The target is a DUF5830 family protein from Natronomonas, or possibly one domain of it.

Target sequence: MDESENPVELGVQLLARLEDAELALPDVIDRIETITTHPETTRAILEEAEKRGHITREGDTVKPAGGQFLSFESEVVSREGDFECRRCGASISTGYFMKLEAGEHGPFGSSCIRKVTGRE

The starting design is an 89-residue helical minibinder: MNEFEELIESNPGLSPEFRRKMRESARRLLGGDFAGAASLREQRRALNRYQVYFEYVTLPEADEREREAFEEIMAEMWRRYRERERRRR

In silico complex, binder last:
Amino acid sequence: MDESENPVELGVQLLARLEDAELALPDVIDRIETITTHPETTRAILEEAEKRGHITREGDTVKPAGGQFLSFESEVVSREGDFECRRCGASISTGYFMKLEAGEHGPFGSSCIRKVTGRE
Amino acid sequence: MNEFEELIESNPGLSPEFRRKMRESARRLLGGDFAGAASLREQRRALNRYQVYFEYVTLPEADEREREAFEEIMAEMWRRYRERERRRR
């Protein structure tokens, strides 16, 4: 499994951009799984995002802080190629990537990038 | 009895209450026939999700012995996963 160079920072920045009003902890972990499936790294992402105030946890419910939504017009780039969607594993010809400060995160299909961010 | 339930039931470091919590979380997050039905991708994700969830929700209240038993069980589950991954060749 290919890991990003800075998965903790990438994951924290993904969580900072979530549009969900609230979601279950397993669903947050599913979003992080597009970056990493290592338990120690997953925990580090959750802990750091909470420490920075990007999320709060009440039992097994997580509430993103909101207000920092990703601009799909300026912070998402598409590329043509032969990709595998990081969320669902499907073969896709157009890959969508989030431009986070820590790096680009993707590729995703168009519907999957919306689901990962909580937009739809 | 699937392999995760076997490990839970056979570990002497678990109280009945802690066993119940592990089983209930496993039913919610792993389902019944974990190794037999899921792809390797799905298995890895389910293990990560279960481990992190349990560590966040239940493990903070566990005593040292229960924490060690949980860690041993998860280590064995990951070992078995990596063995299955290696055989895929």

The site is mostly helical, with strands and loops at its edges. The target offers nonpolar surface at Leu25, Pro26, Ile29, Pro39 and Leu46, acidic groups at Asp30, Glu33 and Asp60, a positive charge at Arg43, and accessible backbone from Arg86 to Cys88. The binder meets it mainly with its third helix, from Arg41 to Tyr56, flanked by its second and fourth helices. All structures and outcomes here are computed, not measured.

The first design changes binder Arg49 to Tyr, Glu55 to Gln and Tyr56 to Gln, which I read as a large loss for predicted binding. No reliable bound arrangement emerges. Arg49 had formed salt bridges with target Asp30 and Glu33, and Glu55 with target Arg43, so lost charge pairing is a plausible cause, though the edits cannot be separated.

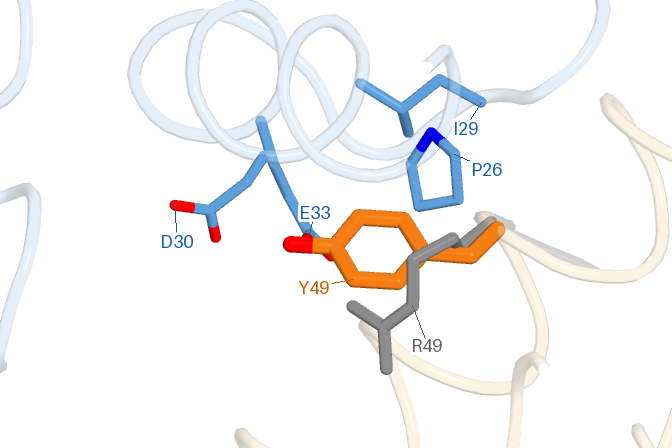
Binder Arg49 to Tyr, with the old side chain in gray, the new in orange, and target Pro26, Ile29, Asp30 and Glu33 in blue. Dashes in these pictures mark polar contacts in a single prediction; only those that persist from model to model count as bonds in the text.

Once Asn48 to His, Arg49 to Trp and Val52 to Ile are introduced, the binder is predicted to be far weaker than the start. His48 keeps the hydrogen bonds to target Glu33 and Thr42, but Trp49 touches only target Ile29, and Ile52 loses target Arg43. Three bulkier replacements may crowd this face, and tryptophan cannot replace arginine's salt bridges.

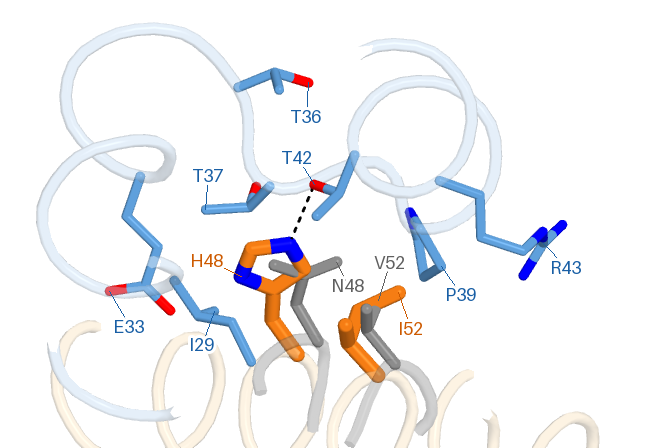
Binder Asn48 to His and Val52 to Ile, near target Ile29, Glu33, Pro39 and Thr42.

Against the starting design, binder Glu55 to Val is expected to lose heavily on binding. The model finds no convincing placement for the binder. Valine is short and uncharged, so this single edit suggests that the glutamate's salt bridge to target Arg43 helps anchor the helix.

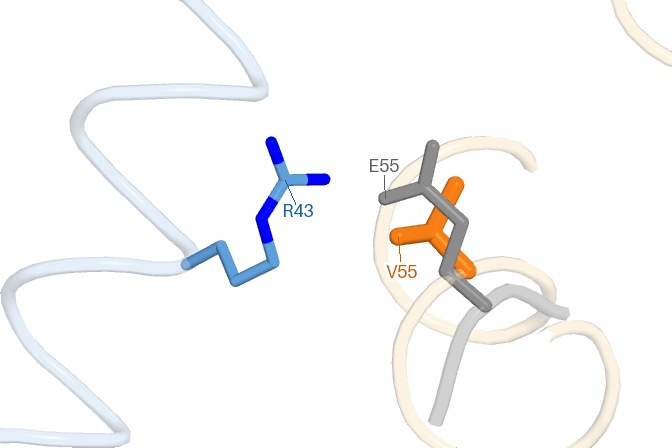
Binder Glu55 to Val, beside target Arg43.

With Arg49 to Lys, the binder's predicted affinity rises. Lysine still lies against target Pro26 and Ile29 and pairs with Asp30, while a backbone hydrogen bond replaces the salt bridge to target Glu33. Binder Arg41 also gains a hydrogen bond to the backbone of target Cys88. The slimmer cation may let the helix settle better. Lys49 is carried forward.

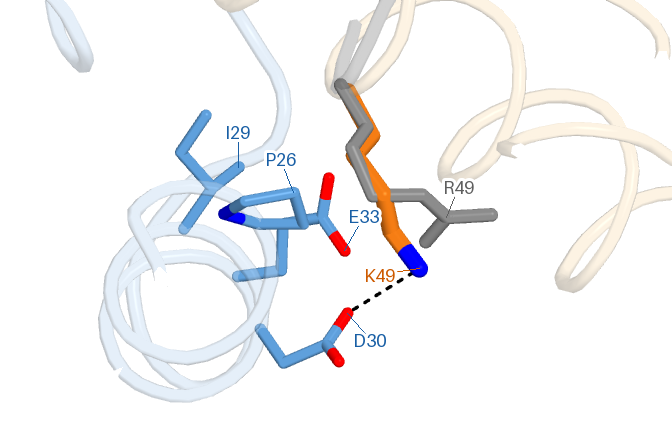
Binder Arg49 to Lys, among target Pro26, Ile29, Asp30 and Glu33.

The binder bearing Arg41 to Met, Lys49 to Arg and Glu55 to Val is modelled to stick far worse than the best design so far. Met41 touches target Cys88 but gives up the backbone hydrogen bonds there and at Arg87. Arg49 still pairs with target Asp30, whereas Val55 only grazes target Arg43. That missing salt bridge probably matters again.

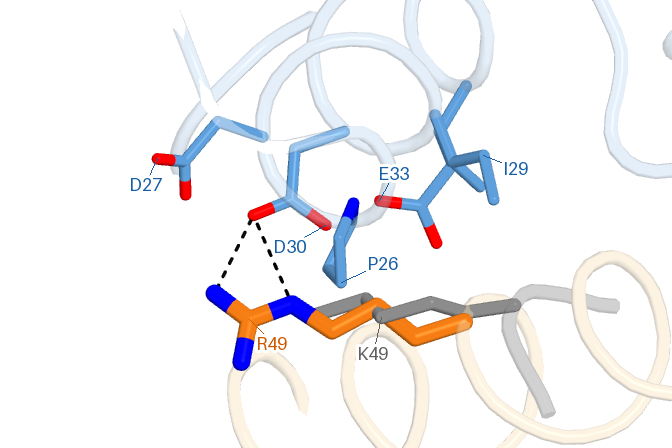
Binder Lys49 to Arg, near target Pro26, Asp27, Ile29, Asp30 and Glu33.

For the Asn48 to Thr variant of the binder, the computed interface binds far worse. Asparagine had hydrogen-bonded to target Glu33 and Thr42, while threonine bonds to the backbone of target Thr37 instead. Binder Arg41 and Arg45 also lose bonds to the target backbone. The longer amide seems to span a gap that the short, branched threonine cannot.

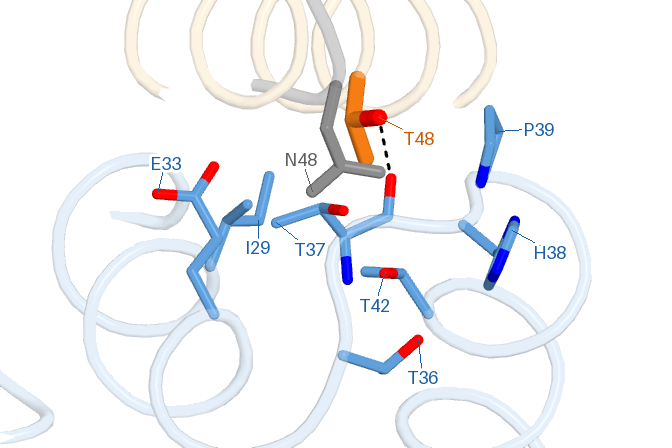
Binder Asn48 to Thr, with target Glu33, Thr37, Pro39 and Thr42.

As I see it, changing binder Arg41 to Gln and Val52 to Leu is a large predicted loss. The binder's position becomes too uncertain to read new contacts. Glutamine may fall short of the target backbone at Arg87 and Cys88, and leucine may overfill valine's seat among target Ile29, Pro39 and Thr42.

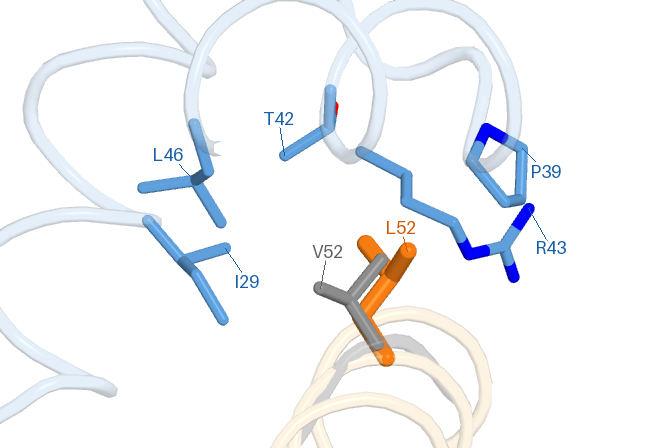
Binder Val52 to Leu, among target Ile29, Pro39, Thr42, Arg43 and Leu46.

Once Arg41 to Met and Gln51 to Leu are made, the binder becomes weaker in the prediction. Met41 merely brushes target Gly89, having no side-chain donor for the hydrogen bonds arginine made. Leu51 rests on target Pro39 as glutamine did, but binder Trp78 loses that proline. A new hydrogen bond from binder Tyr56 to target Glu47 apparently does not compensate.

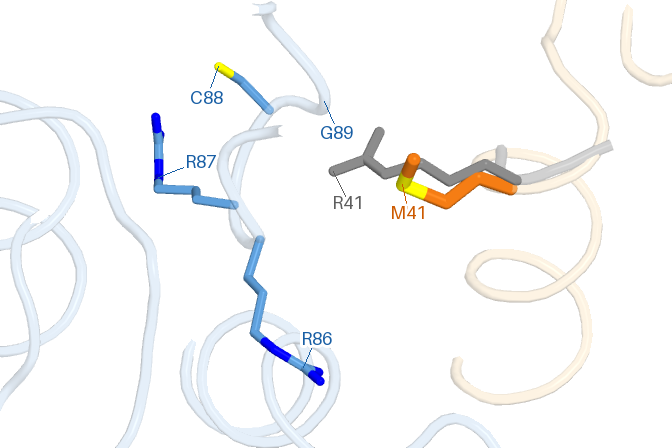
Binder Arg41 to Met, beside target Arg86, Arg87, Cys88 and Gly89.

Against the best design so far, binder Asp33 to Ala with Arg44 to Leu is expected to win on binding. Binder position 33 lies in a loop without lasting target contact, and Leu44 stays against target Thr37 but loses the hydrogen bond. Binder Arg45 and Asn48 gain contact with target Thr37 and Glu33, respectively. Snugger packing may help, though neither edit can be credited alone. Both are kept.

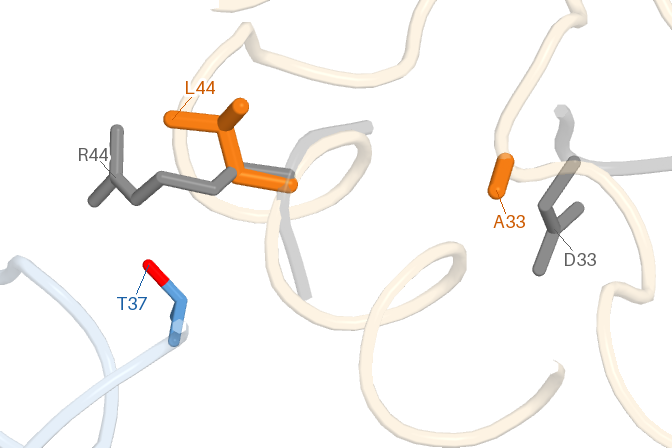
Binder Arg44 to Leu and Asp33 to Ala, with target Thr37.

With Leu44 to Lys, Lys49 to Arg and Tyr56 to Leu, the binder's computed affinity stays about where it was. Lys44 still touches target Thr37, and Arg49 regains the salt bridge to target Glu33 as binder Asn48 loses its hold on that residue. Leu56 reaches only target Leu25. Gains and losses may cancel, and the edits are not kept.

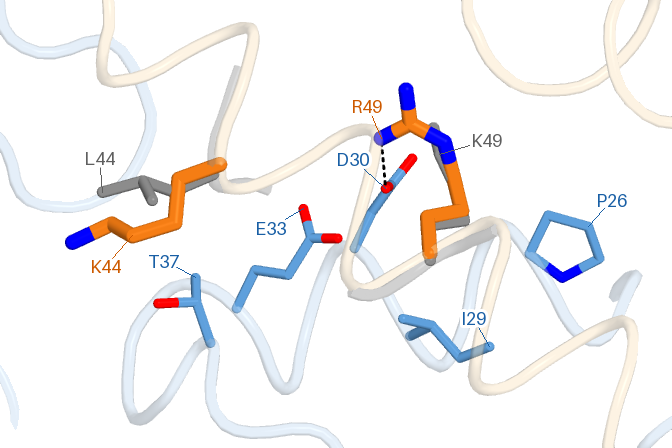
Binder Lys49 to Arg and Leu44 to Lys, near target Asp30, Glu33 and Thr37.

The binder bearing Tyr56 to Met is predicted to stick about as well as the best design so far. Methionine covers target Leu25, Leu46 and Arg57 as tyrosine did, missing only Arg43. A flexible nonpolar chain therefore seems able to stand in for the ring. The best design is unchanged.

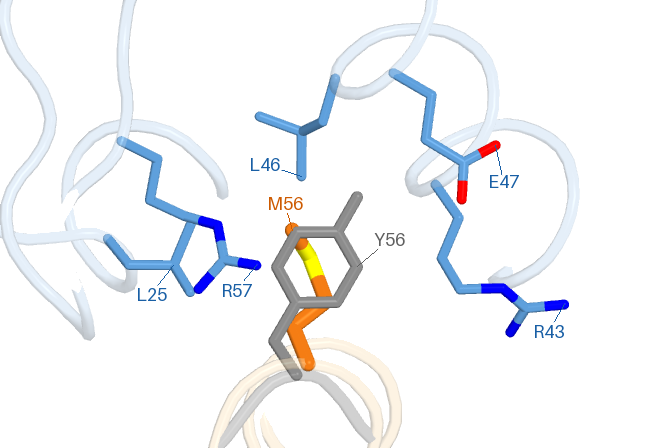
Binder Tyr56 to Met, among target Leu25, Arg43, Leu46 and Arg57.

For the variant with binder Gln51 to Lys, Tyr56 to Lys and Trp78 to Tyr, the modelled interface binds worse. Lys56 makes a backbone hydrogen bond with target Arg57, but brings like charges together and leaves target Leu25 and Leu46. Lys51 keeps contact with target Pro39, which the smaller Tyr78 scarcely reaches. Binder Arg45 also loses its bonds to the target backbone, so several causes are possible.

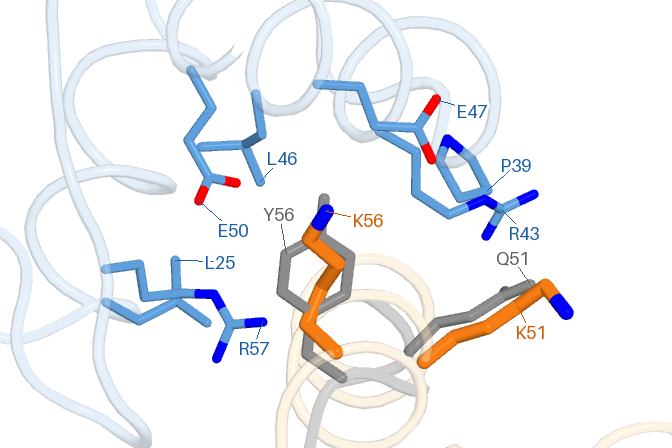
Binder Tyr56 to Lys and Gln51 to Lys, near target Leu25, Pro39, Leu46 and Arg57.

To my eye, changing binder Leu44 to Glu, Asn48 to Ile and Tyr53 to His is a large loss in computed binding. The binder shifts on the target. Glu44 leaves target Thr37, and Ile48 cannot hydrogen-bond to target Glu33 and Thr42. His53 keeps the bond to target Asp60 but loses Pro26. Given the threonine result, removing Asn48 is a likely contributor.

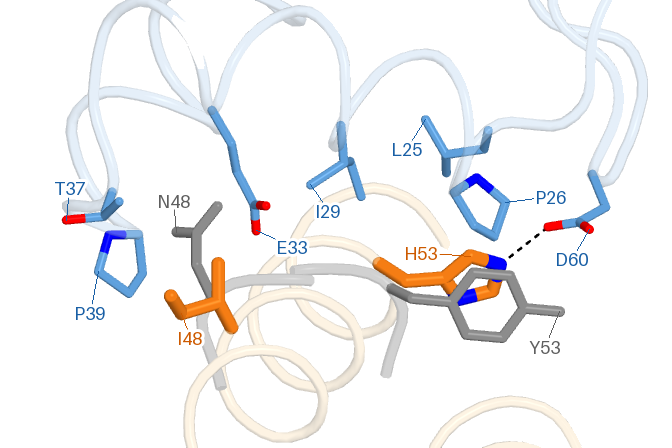
Binder Asn48 to Ile and Tyr53 to His, with target Leu25, Pro26, Glu33, Thr37 and Asp60.

Once Arg45 to Lys and Tyr56 to Met are introduced, the binder is predicted to be neither appreciably tighter nor weaker. Lys45 retains the hydrogen bonds to the backbone of target Arg86 and Arg87, though not Glu33, and Met56 sits as before. A long, positive donor appears sufficient at binder position 45. This design is not carried forward.

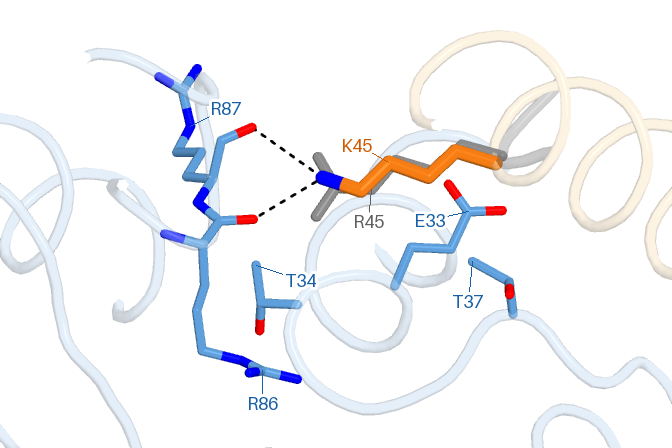
Binder Arg45 to Lys, among target Glu33, Thr34, Thr37, Arg86 and Arg87.

Against the best design so far, binder Lys49 to Glu, Gln51 to Glu and Glu55 to Leu are expected to lose by a wide margin. No trustworthy complex results. Judging from the old contacts, Glu49 would face the like charges of target Asp30 and Glu33, while Leu55 could not form the salt bridge to target Arg43.

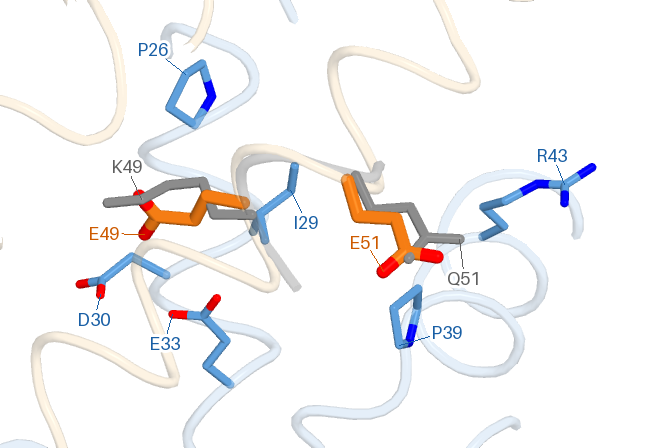
Binder Lys49 to Glu and Gln51 to Glu, near target Asp30, Glu33, Pro39 and Arg43.

With Leu29 to Ala, Gln51 to Arg and Arg82 to Glu, the binder's predicted affinity falls sharply. Ala29, on the second helix, hardly reaches target Pro26, and Arg51 leaves target Pro39. On the fourth helix, Arg82 had hydrogen-bonded to target Thr37 and His38, whereas Glu82 makes no lasting contact. The flanking helices may thus provide real support.

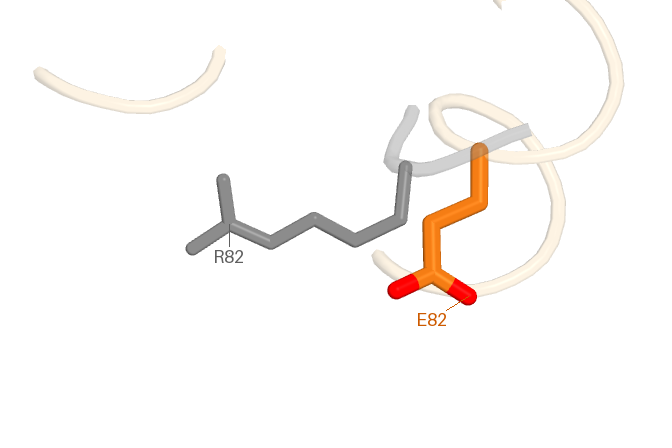
Binder Arg82 to Glu, with the old binder overlaid on the new pose and no target residue near enough to draw.

The binder bearing Asn48 to Asp and Val57 to Gln is computed to stick far worse than the best design so far. Gln57, on the third helix, gains a hydrogen bond to target Arg57. Asp48, however, loses the bonds to target Glu33 and Thr42 and puts a negative charge beside that glutamate. Aspartate has asparagine's shape without its donor group, suggesting that shape alone is not enough.

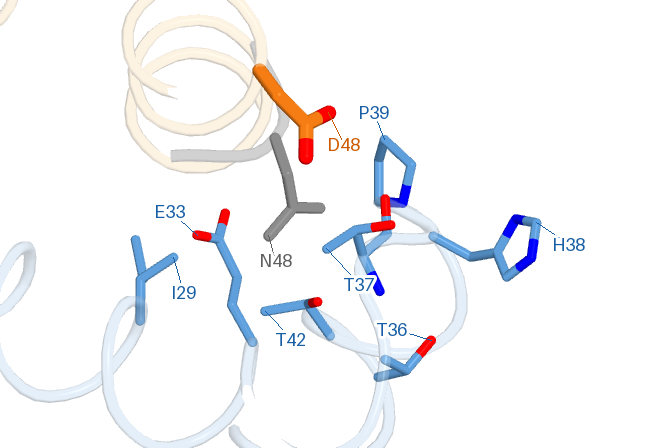
Binder Asn48 to Asp, with target Glu33, Thr37, Pro39 and Thr42.

For the variant with binder Ser25 to Thr, Leu44 to Arg and Tyr56 to Met, the predicted interface binds better. Thr25, on the second helix, has no lasting target contact. Arg44 restores the hydrogen bond to target Thr37, and Met56 covers target Leu25, Leu46 and Arg57. Target Asp60 gains a salt bridge from binder Arg28 and loses its hydrogen bond with binder Tyr53. Met56 alone was neutral, and an earlier gain included removing Arg44, so the cause remains unclear. All three edits are kept.

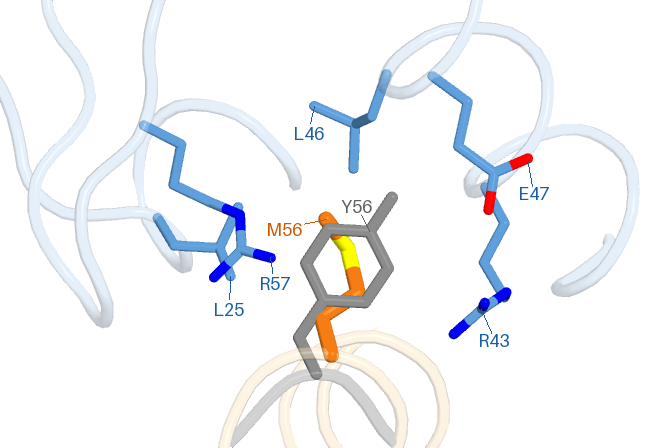
Binder Tyr56 to Met, beside target Leu25, Arg43, Leu46, Glu47 and Arg57.

This last design is the best overall, with a confidently modelled interface and far better predicted binding than the start. Its net edits are Ser25 to Thr, Asp33 to Ala, Arg49 to Lys and Tyr56 to Met.

Final sequence: MNEFEELIESNPGLSPEFRRKMRETARRLLGGAFAGAASLREQRRALNKYQVYFEMVTLPEADEREREAFEEIMAEMWRRYRERERRRR

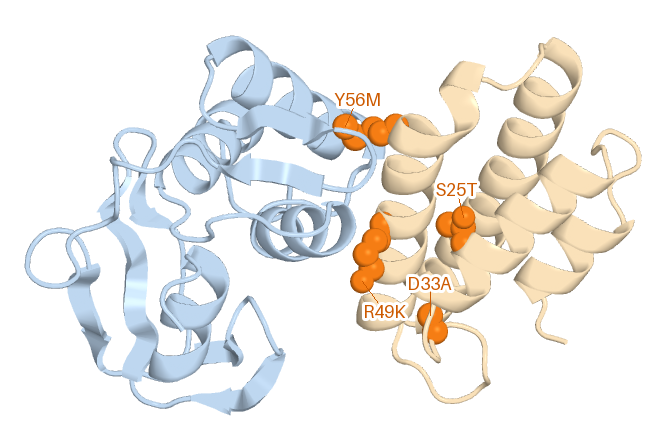
The final complex, with the target in pale blue, the binder in pale orange and side chains that differ from the start as orange spheres.

The predictions favor a binder whose third helix places specific polar groups around a nonpolar center. The clearest evidence supports Asn48 bonding to target Glu33 and Thr42, Glu55 pairing with target Arg43, and a positive residue at 49, preferably lysine, beside target Asp30. Combined edits suggest keeping long, positive donors at binder positions 41 and 45 for the target backbone from Arg86 to Cys88. They also support compact Val52 between target Ile29 and Pro39, Tyr53 over target Leu25 and Pro26, and the binder's flanking Leu29, Trp78 and Arg82.

Binder position 56 accepts tyrosine or methionine against target Leu25 and Leu46, and position 44 accommodates arginine or leucine. The predictions disfavor replacing Asn48 or removing the charge at 55. Less directly, they warn against extra bulk at 52, acids facing target Asp30 and Glu33, and a positive charge beside target Arg57.